# Designing a minibinder against a putative hemerythrin domain

The target was a putative hemerythrin HHE cation-binding region from Alphaproteobacteria, possibly one domain of a larger protein. Its binding site was a mostly helical surface, mixing aromatic and aliphatic side chains with charged ones. Nothing was tested at the bench: all structures and effects on binding are computed predictions.

Target sequence: MDTYPWSEAYATGNWVIDTQHRRLLELASLLAAALDEGRSDEIAEQAMSALESYVRFHFAEEEAFLASIRAPSLAKHRRVHASLTLDVEAMRFNLVARYPGVGEQLARWVTNCLVPHMVKEDMAAVAATGSKGSRPRPAAAGECTL

Starting binder, 87 residues: DSDEELEEKMKEYDELEEKFMKKVEEMLKGGASEEDIEELKKLFDKLVDKAEEIADDDDGSDYYAFLLEWAIAAFRIARALLRKRRR

The two are predicted to dock like this:
């Protein structure tokens, strides 16, 4: 079972942002457990609701933070966030339409798309404000499609 | 000061949430007794109460919506996954 522990290497210094990132990593761990047991469809609605809340509140909070520090990556973040938000909307449509496998789709999307975005983009924002150190890269960060 | 009060409520919520998630992880690894499920329900109820305290603060209302939605989702996911463990 894959786990997604918090690391201080992910900290942005913004308490609200860091708390929201911790919650995403916890959801990723729960979804990985469900995926390992073939039970992702049992929890699809709960995962969907959490992700809709996340993209609605977290992306706005993160963009405001990046604007406040004049991060050069703000425009890129907005484009990636828009694409991720469209993915969430598509998965909600699939769930409402009762397509099979949406829970698995959600679980894989979180681990392959959303978590790597969080790790890569937040570390890039820190690097833009100063020095950089070595840091691990998430697996599968280069492949992100529904 | 309202900023300091909100930060303390958020710290208390984070501590409760860590206990809640640690309990969930333990139960997923080692199975769940009825006593474990009761403790998890108590932790969840405390999380909801703390989220409501945060909602009473003018600066916390949007954050409260996120916290409550998240706690409900985490509890429901954990409970669903644990059903297999109670057999």

The binder's first helix lay against target Trp15, Arg23, Glu26 and Leu30. Its third helix ran from target Phe57 and Tyr54, past Ala50 and Ile43, to Ala34 and Arg39. Each round made one or two substitutions in the baseline, the best binder up to that point, and was compared with it.

## Round 1: Phe66Leu

Phe66Leu was predicted to be neutral. In the binder's third helix, Phe66 had rested against target Gln20, Arg23, Tyr54 and Phe57. The smaller leucine kept Gln20 and reached Ser53 but lost the others. New first-helix contacts with target Trp15 and Thr19 may have compensated. The starting design remained the baseline.

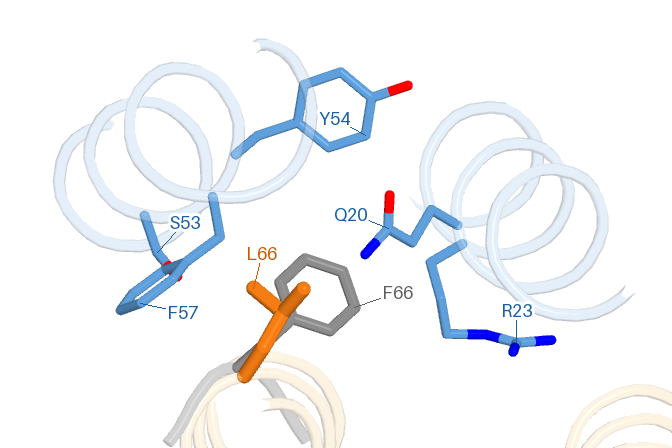
Phe66Leu beside target Gln20, Arg23, Ser53, Tyr54 and Phe57, with the old side chain gray, the new one orange and target residues blue. Here and below, any dashes link polar atoms that lie close in one sampled model; only those that persist from model to model count as bonds in the text.

## Round 2: Phe66Tyr and Arg83His

Together, Phe66Tyr and Arg83His were expected to make little difference. Tyrosine kept target Gln20 and Phe57 and added Ser53, while giving up Arg23 and Tyr54. In the binder's terminal loop, Arg83 had only grazed target Arg39, and histidine found no lasting partner, so little seemed at stake there. Neither substitution was kept.

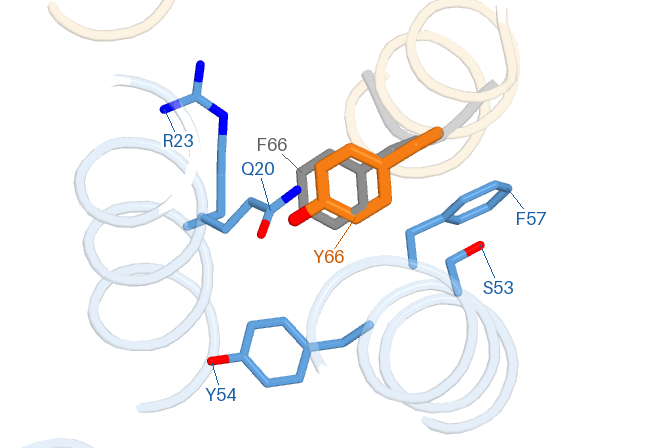
Phe66Tyr with target Gln20, Arg23, Ser53, Tyr54 and Phe57.

## Round 3: Val24Pro and Ala73Gln

Val24Pro with Ala73Gln was predicted to destabilize the complex. Both positions had been marginal contacts, and both drew closer: Pro24 to target Leu30, and Gln73 to target Ser49 and Ala50. The contacts therefore did not explain the result. Proline, lacking a backbone amide hydrogen, may have strained the first helix, or glutamine may have crowded the interface. The pair was discarded.

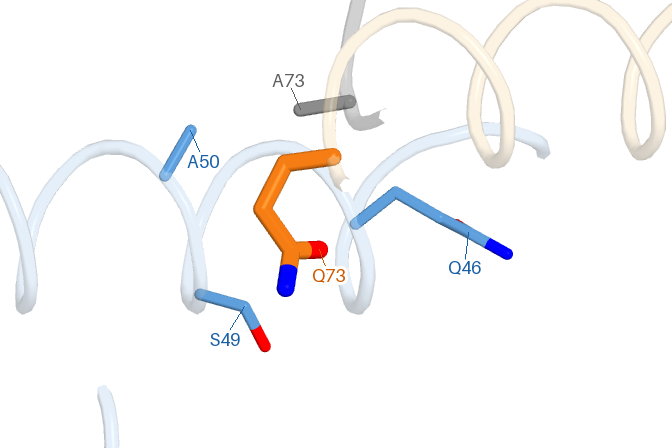
Ala73Gln near target Gln46, Ser49 and Ala50.

## Round 4: Leu28Asn and Phe66Leu

Combining Leu28Asn with Phe66Leu was predicted to be strongly deleterious. The variant could not be placed reliably on the target, so its contacts were unknown. Because Phe66Leu alone had been neutral, suspicion fell on Asn28 or the combination. Leu28 had made no consistent target contact, but it may have supported the binder's fold, a role poorly suited to polar, helix-disfavoring asparagine. The baseline stood.

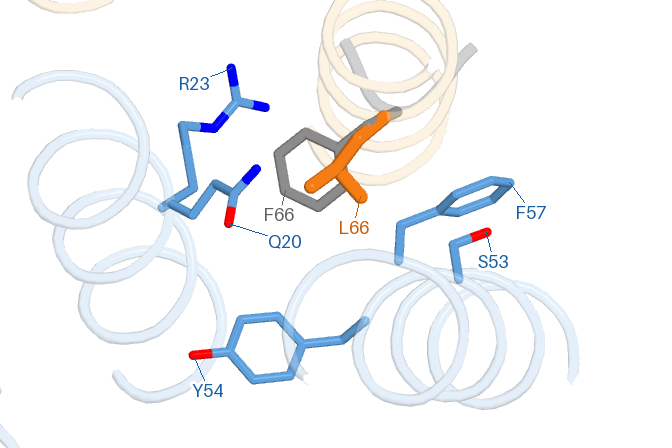
Phe66Leu shown with target Gln20, Arg23, Ser53, Tyr54 and Phe57.

## Round 5: Tyr63Trp and Ile77Leu

The third-helix pair Tyr63Trp and Ile77Leu was expected to hurt binding. Trp63 retained target Val16 and added Trp15. Leu77 still met target Leu30, Ile43 and Gln46 but no longer reached Ala47, and neighboring binder Arg76 lost target Gln46. Isoleucine's branching may have fitted this largely nonpolar patch better, although the two effects could not be separated. Both were dropped.

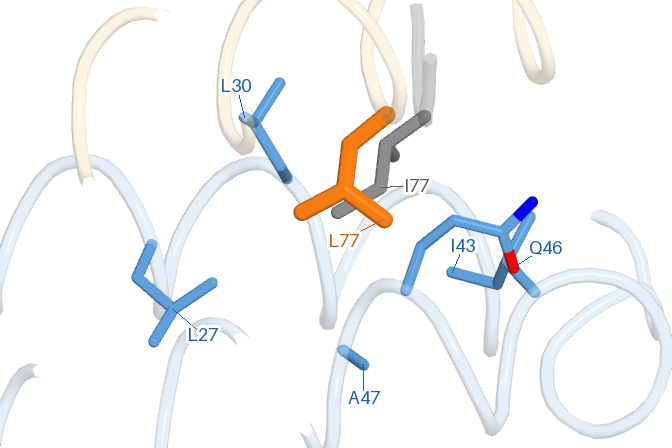
Ile77Leu among target Leu27, Leu30, Ile43, Gln46 and Ala47.

## Round 6: Phe66Trp and Leu81Ile

Phe66Trp and Leu81Ile were together predicted to stabilize the complex. Tryptophan preserved contact with target Gln20, Tyr54 and Phe57, exchanging Arg23 for Ser53. Ile81 settled against target Ala33 and Ala34, giving up leucine's contact and backbone hydrogen bond with Arg39. Binder Glu7 also reached target Trp15.

A broad indole plausibly suited the aromatic patch, and a branched aliphatic group the small alanines, but neither could be credited alone. Both entered the baseline.

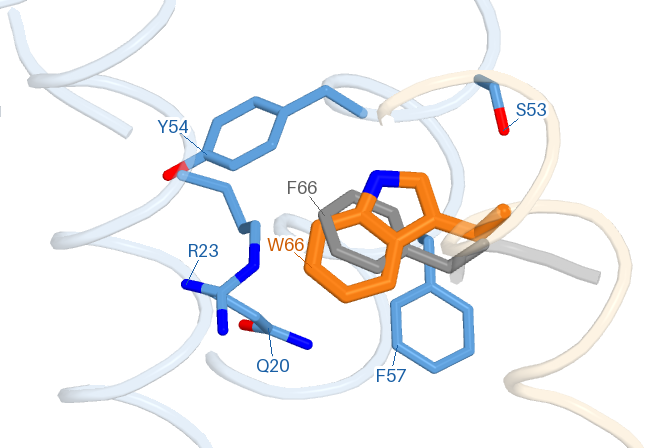
Phe66Trp against target Gln20, Arg23, Ser53, Tyr54 and Phe57.

## Round 7: Met10Arg

On its own, Met10Arg was predicted to destabilize the complex severely. Arginine still touched target Trp15, as methionine had, but the surrounding contacts shifted. Binder Asp14 turned to Trp15, losing its hydrogen bond to target Thr19 and its salt bridge with Arg23. Binder Glu7 left Trp15 while Tyr63 gained it. The new positive charge may have disrupted this polar network, and Met10 was retained.

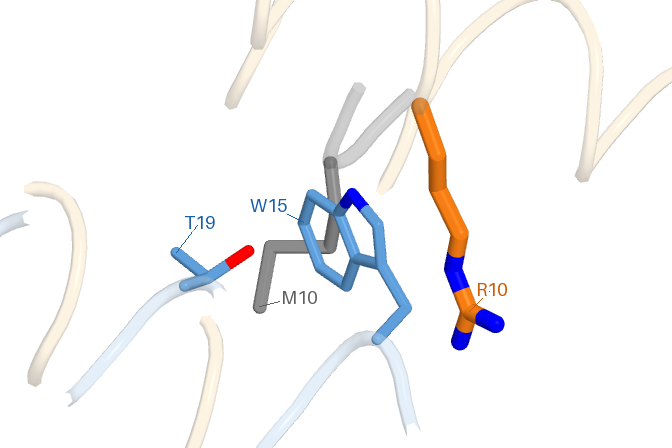
Met10Arg next to target Trp15 and Thr19.

## Round 8: Glu25Ala and Lys84Tyr

Glu25Ala plus Lys84Tyr was predicted to be deleterious. In the first helix, Ala25 touched target Met1 just as glutamate had. In the loop, Tyr84 leaned against target Arg39, which lysine had only brushed. These contacts offered no clear explanation, though binder Asp14 again lost its hydrogen bond to target Thr19. The baseline was unchanged.

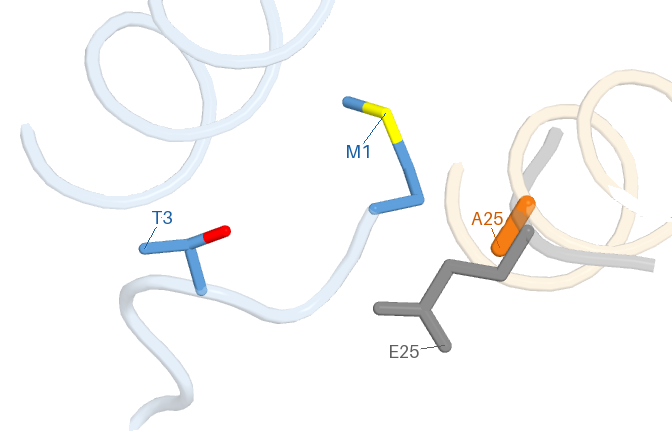
Glu25Ala near target Met1 and Thr3.

## Round 9: Asp62Glu

No appreciable change in binding was predicted for Asp62Glu. The extra methylene let this third-helix residue rest against target Phe57, which aspartate had scarcely reached. The charge was the same, and a little more contact at the edge of the site apparently counted for little. Asp62 stayed.

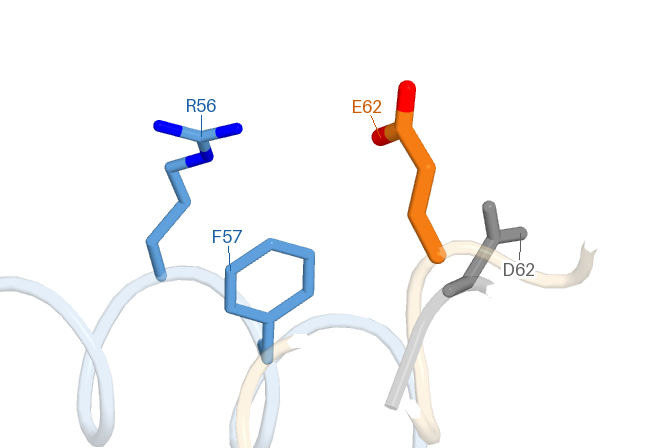
Asp62Glu beside target Arg56 and Phe57.

## Round 10: Trp70Val

Trp70Val was expected to weaken binding. From the third helix, Trp70 had spanned target Arg23, Leu24, Leu27, Ala50 and Tyr54 and hydrogen-bonded to the Arg23 backbone. Valine made only glancing contact with Arg23, and the bond from binder Asp14 to target Thr19 also disappeared. Too short to fill the space and lacking a side-chain donor, valine probably left the center of the interface underfilled. Tryptophan was kept.

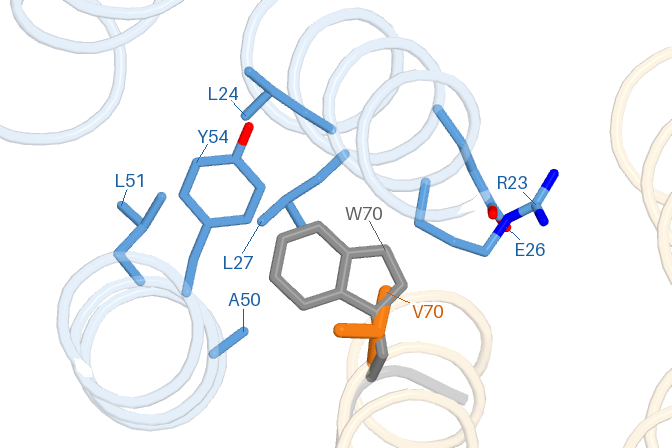
Trp70Val facing target Arg23, Leu24, Glu26, Leu27, Ala50, Leu51 and Tyr54.

## Round 11: Asp62Ile and Ala80Tyr

The predicted effect of Asp62Ile with Ala80Tyr was deleterious. Ile62 stayed as remote from target Phe57 as aspartate had been. Tyr80 kept alanine's backbone hydrogen bond to target Arg39, lay against Arg39, Glu42 and Ile43, and hydrogen-bonded to Glu42. However, binder Ile77 lost target Leu30. The bulky ring may have wedged the helix away, or Ile62 may have left greasy surface exposed. Neither was adopted.

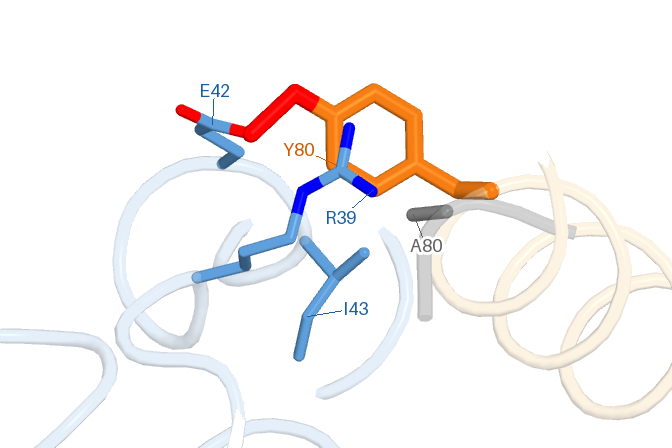
Ala80Tyr with target Arg39, Glu42 and Ile43.

## Round 12: Glu17Met and Ile81Arg

Glu17Met together with Ile81Arg was expected to hurt badly. No trustworthy bound arrangement emerged, leaving only the old contacts as clues. Glu17 had formed a salt bridge with target Arg23 while sitting near like-charged Glu26, and Ile81 had covered target Ala33 and Ala34. Removing the bridge, or putting a charge over those alanines near target Arg39, could have been responsible. The variant was set aside.

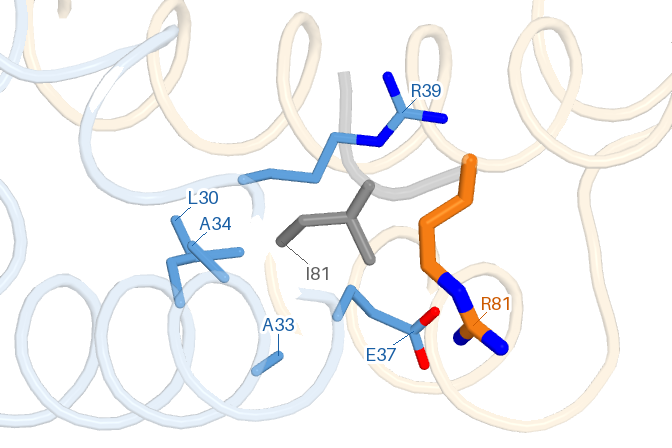
Ile81Arg, laid onto the earlier design's pose, with target Leu30, Ala33, Ala34, Glu37 and Arg39.

## Round 13: Leu28Ile and Arg76Tyr

Leu28Ile paired with Arg76Tyr was predicted to be beneficial. Each kept its partner: position 28 touched target Met1, as leucine had in this baseline, and position 76 touched target Gln46. Binder Ile77 gained target Leu31, while Trp70 lost target Leu27 and Ala50, and Asp14 lost its bond to target Thr19.

These mixed changes did not readily explain the gain. Isoleucine preserved a hydrophobic side chain, and tyrosine may have offered Gln46 a flatter, less mobile surface. Both were carried forward, their separate contributions unknown.

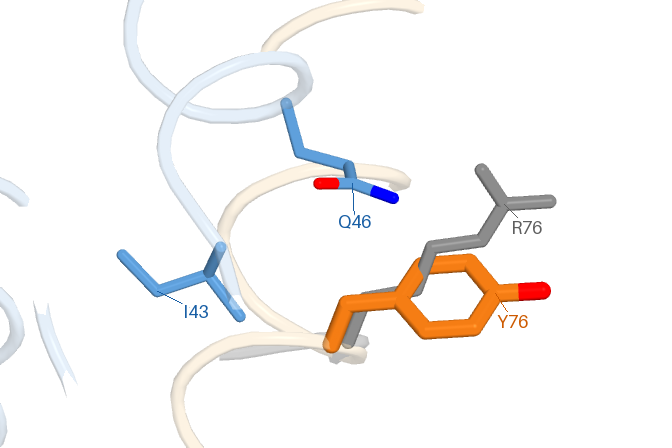
Arg76Tyr alongside target Ile43 and Gln46.

## Round 14: Glu17Met

Glu17Met, this time alone, was expected to help. Methionine gave up the salt bridge with target Arg23 and rested against target Glu26, probably relieving repulsion between the two glutamates. Binder Tyr13 now met Arg23, and Asp14 regained its bond to target Thr19 and touched Arg22. Some third-helix contacts lapsed, including Trp70's bond to the target Arg23 backbone.

Met17 joined the baseline. In hindsight, Ile81Arg was the likelier cause of the round 12 result, although the baselines differed.

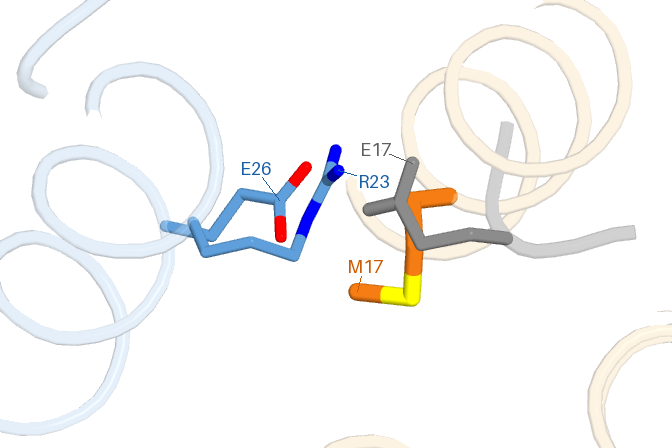
Glu17Met near target Arg23 and Glu26.

## Round 15: Glu7Lys and Arg83Tyr

Destabilization was predicted for Glu7Lys with Arg83Tyr. Lys7 still touched target Trp15 but lost glutamate's hydrogen bond to it. In this baseline, Arg83 had made a salt bridge with target Glu42 and a backbone hydrogen bond to Arg39, despite their like charges; tyrosine kept neither. Binder Trp70 also lost a hydrogen bond to target Glu26. Polar losses at either end of the site could have mattered, and both substitutions were dropped.

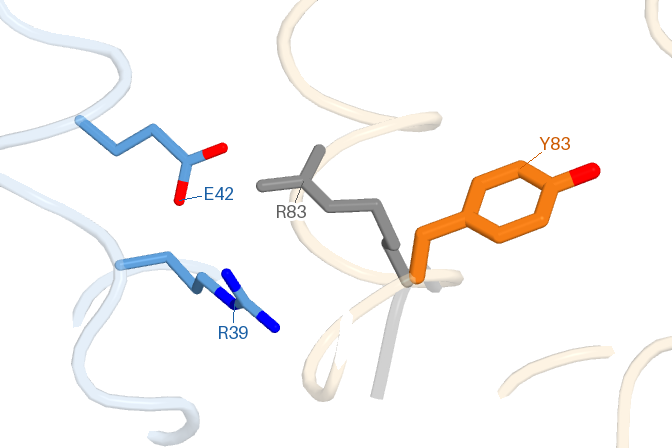
Arg83Tyr beside target Arg39 and Glu42.

## Round 16: Met10Arg and Tyr63Phe

Met10Arg, now accompanied by Tyr63Phe, was expected to hurt. Phe63 made fuller contact than tyrosine, meeting target Val16, Thr19 and Gln20. Arg10 kept target Trp15 but lost Thr19, while binder Glu7 lost contact with Trp15 and Asp14 lost its bond to Thr19. The resemblance to round 7 suggested that arginine was again responsible, though Phe63 was never tried alone. The baseline held.

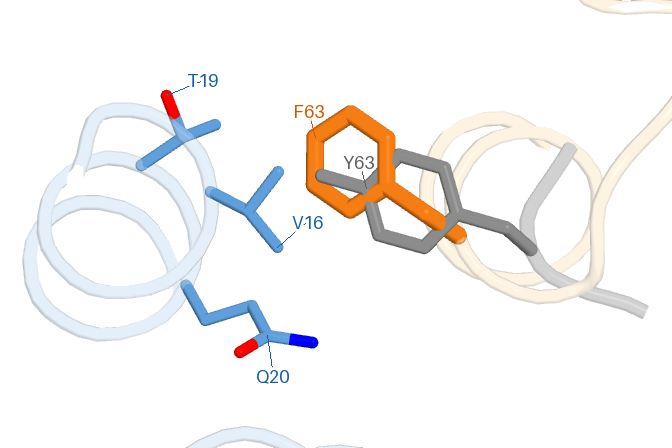
Tyr63Phe with target Val16, Thr19 and Gln20.

## The final design

The best design came from round 14 and carried Glu17Met, Leu28Ile, Phe66Trp, Arg76Tyr and Leu81Ile. It was predicted to bind far better than the starting binder, with a confidently modelled interface.

Final sequence: DSDEELEEKMKEYDELMEKFMKKVEEMIKGGASEEDIEELKKLFDKLVDKAEEIADDDDGSDYYAWLLEWAIAAFYIARAILRKRRR

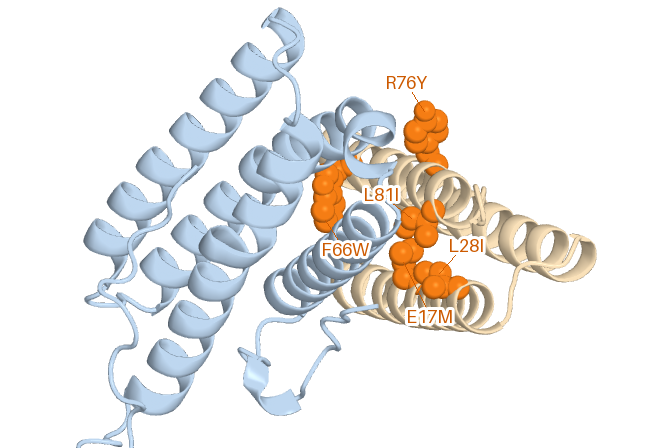
The whole final complex, with the target pale blue, the binder pale orange and side chains that differ from the start as orange spheres.

## What this target wants from a binder

On the binder's third helix, the predictions favored large aromatics at the center: Trp70 against target Arg23, Leu27 and Ala50, and Trp66 against Tyr54 and Phe57, although position 66 also tolerated leucine and tyrosine. Farther along, they favored Ile77 and Ile81 over the nonpolar patch around target Leu30, Tyr76 beside Ile43 and Gln46, and small Ala80. Arg83 paired with target Glu42. Evidence for these later positions came only from paired substitutions.

On the first helix, the predictions favored uncharged Met10 against target Trp15, Met17 and Met21 along target Glu26 and Leu30, and an aliphatic residue at 28. Acidic residues fitted where they had partners, with Glu7 bonding to target Trp15 and Asp14 engaging Thr19, Arg22 and Arg23.

The clearest things to avoid were arginine at 10, a small side chain at 70 and a negative charge at 17. Arginine at 81, asparagine at 28 and proline at 24 were also suspect. Extra contact alone did not ensure better predicted binding; the favored designs matched the local shape and charge of the site.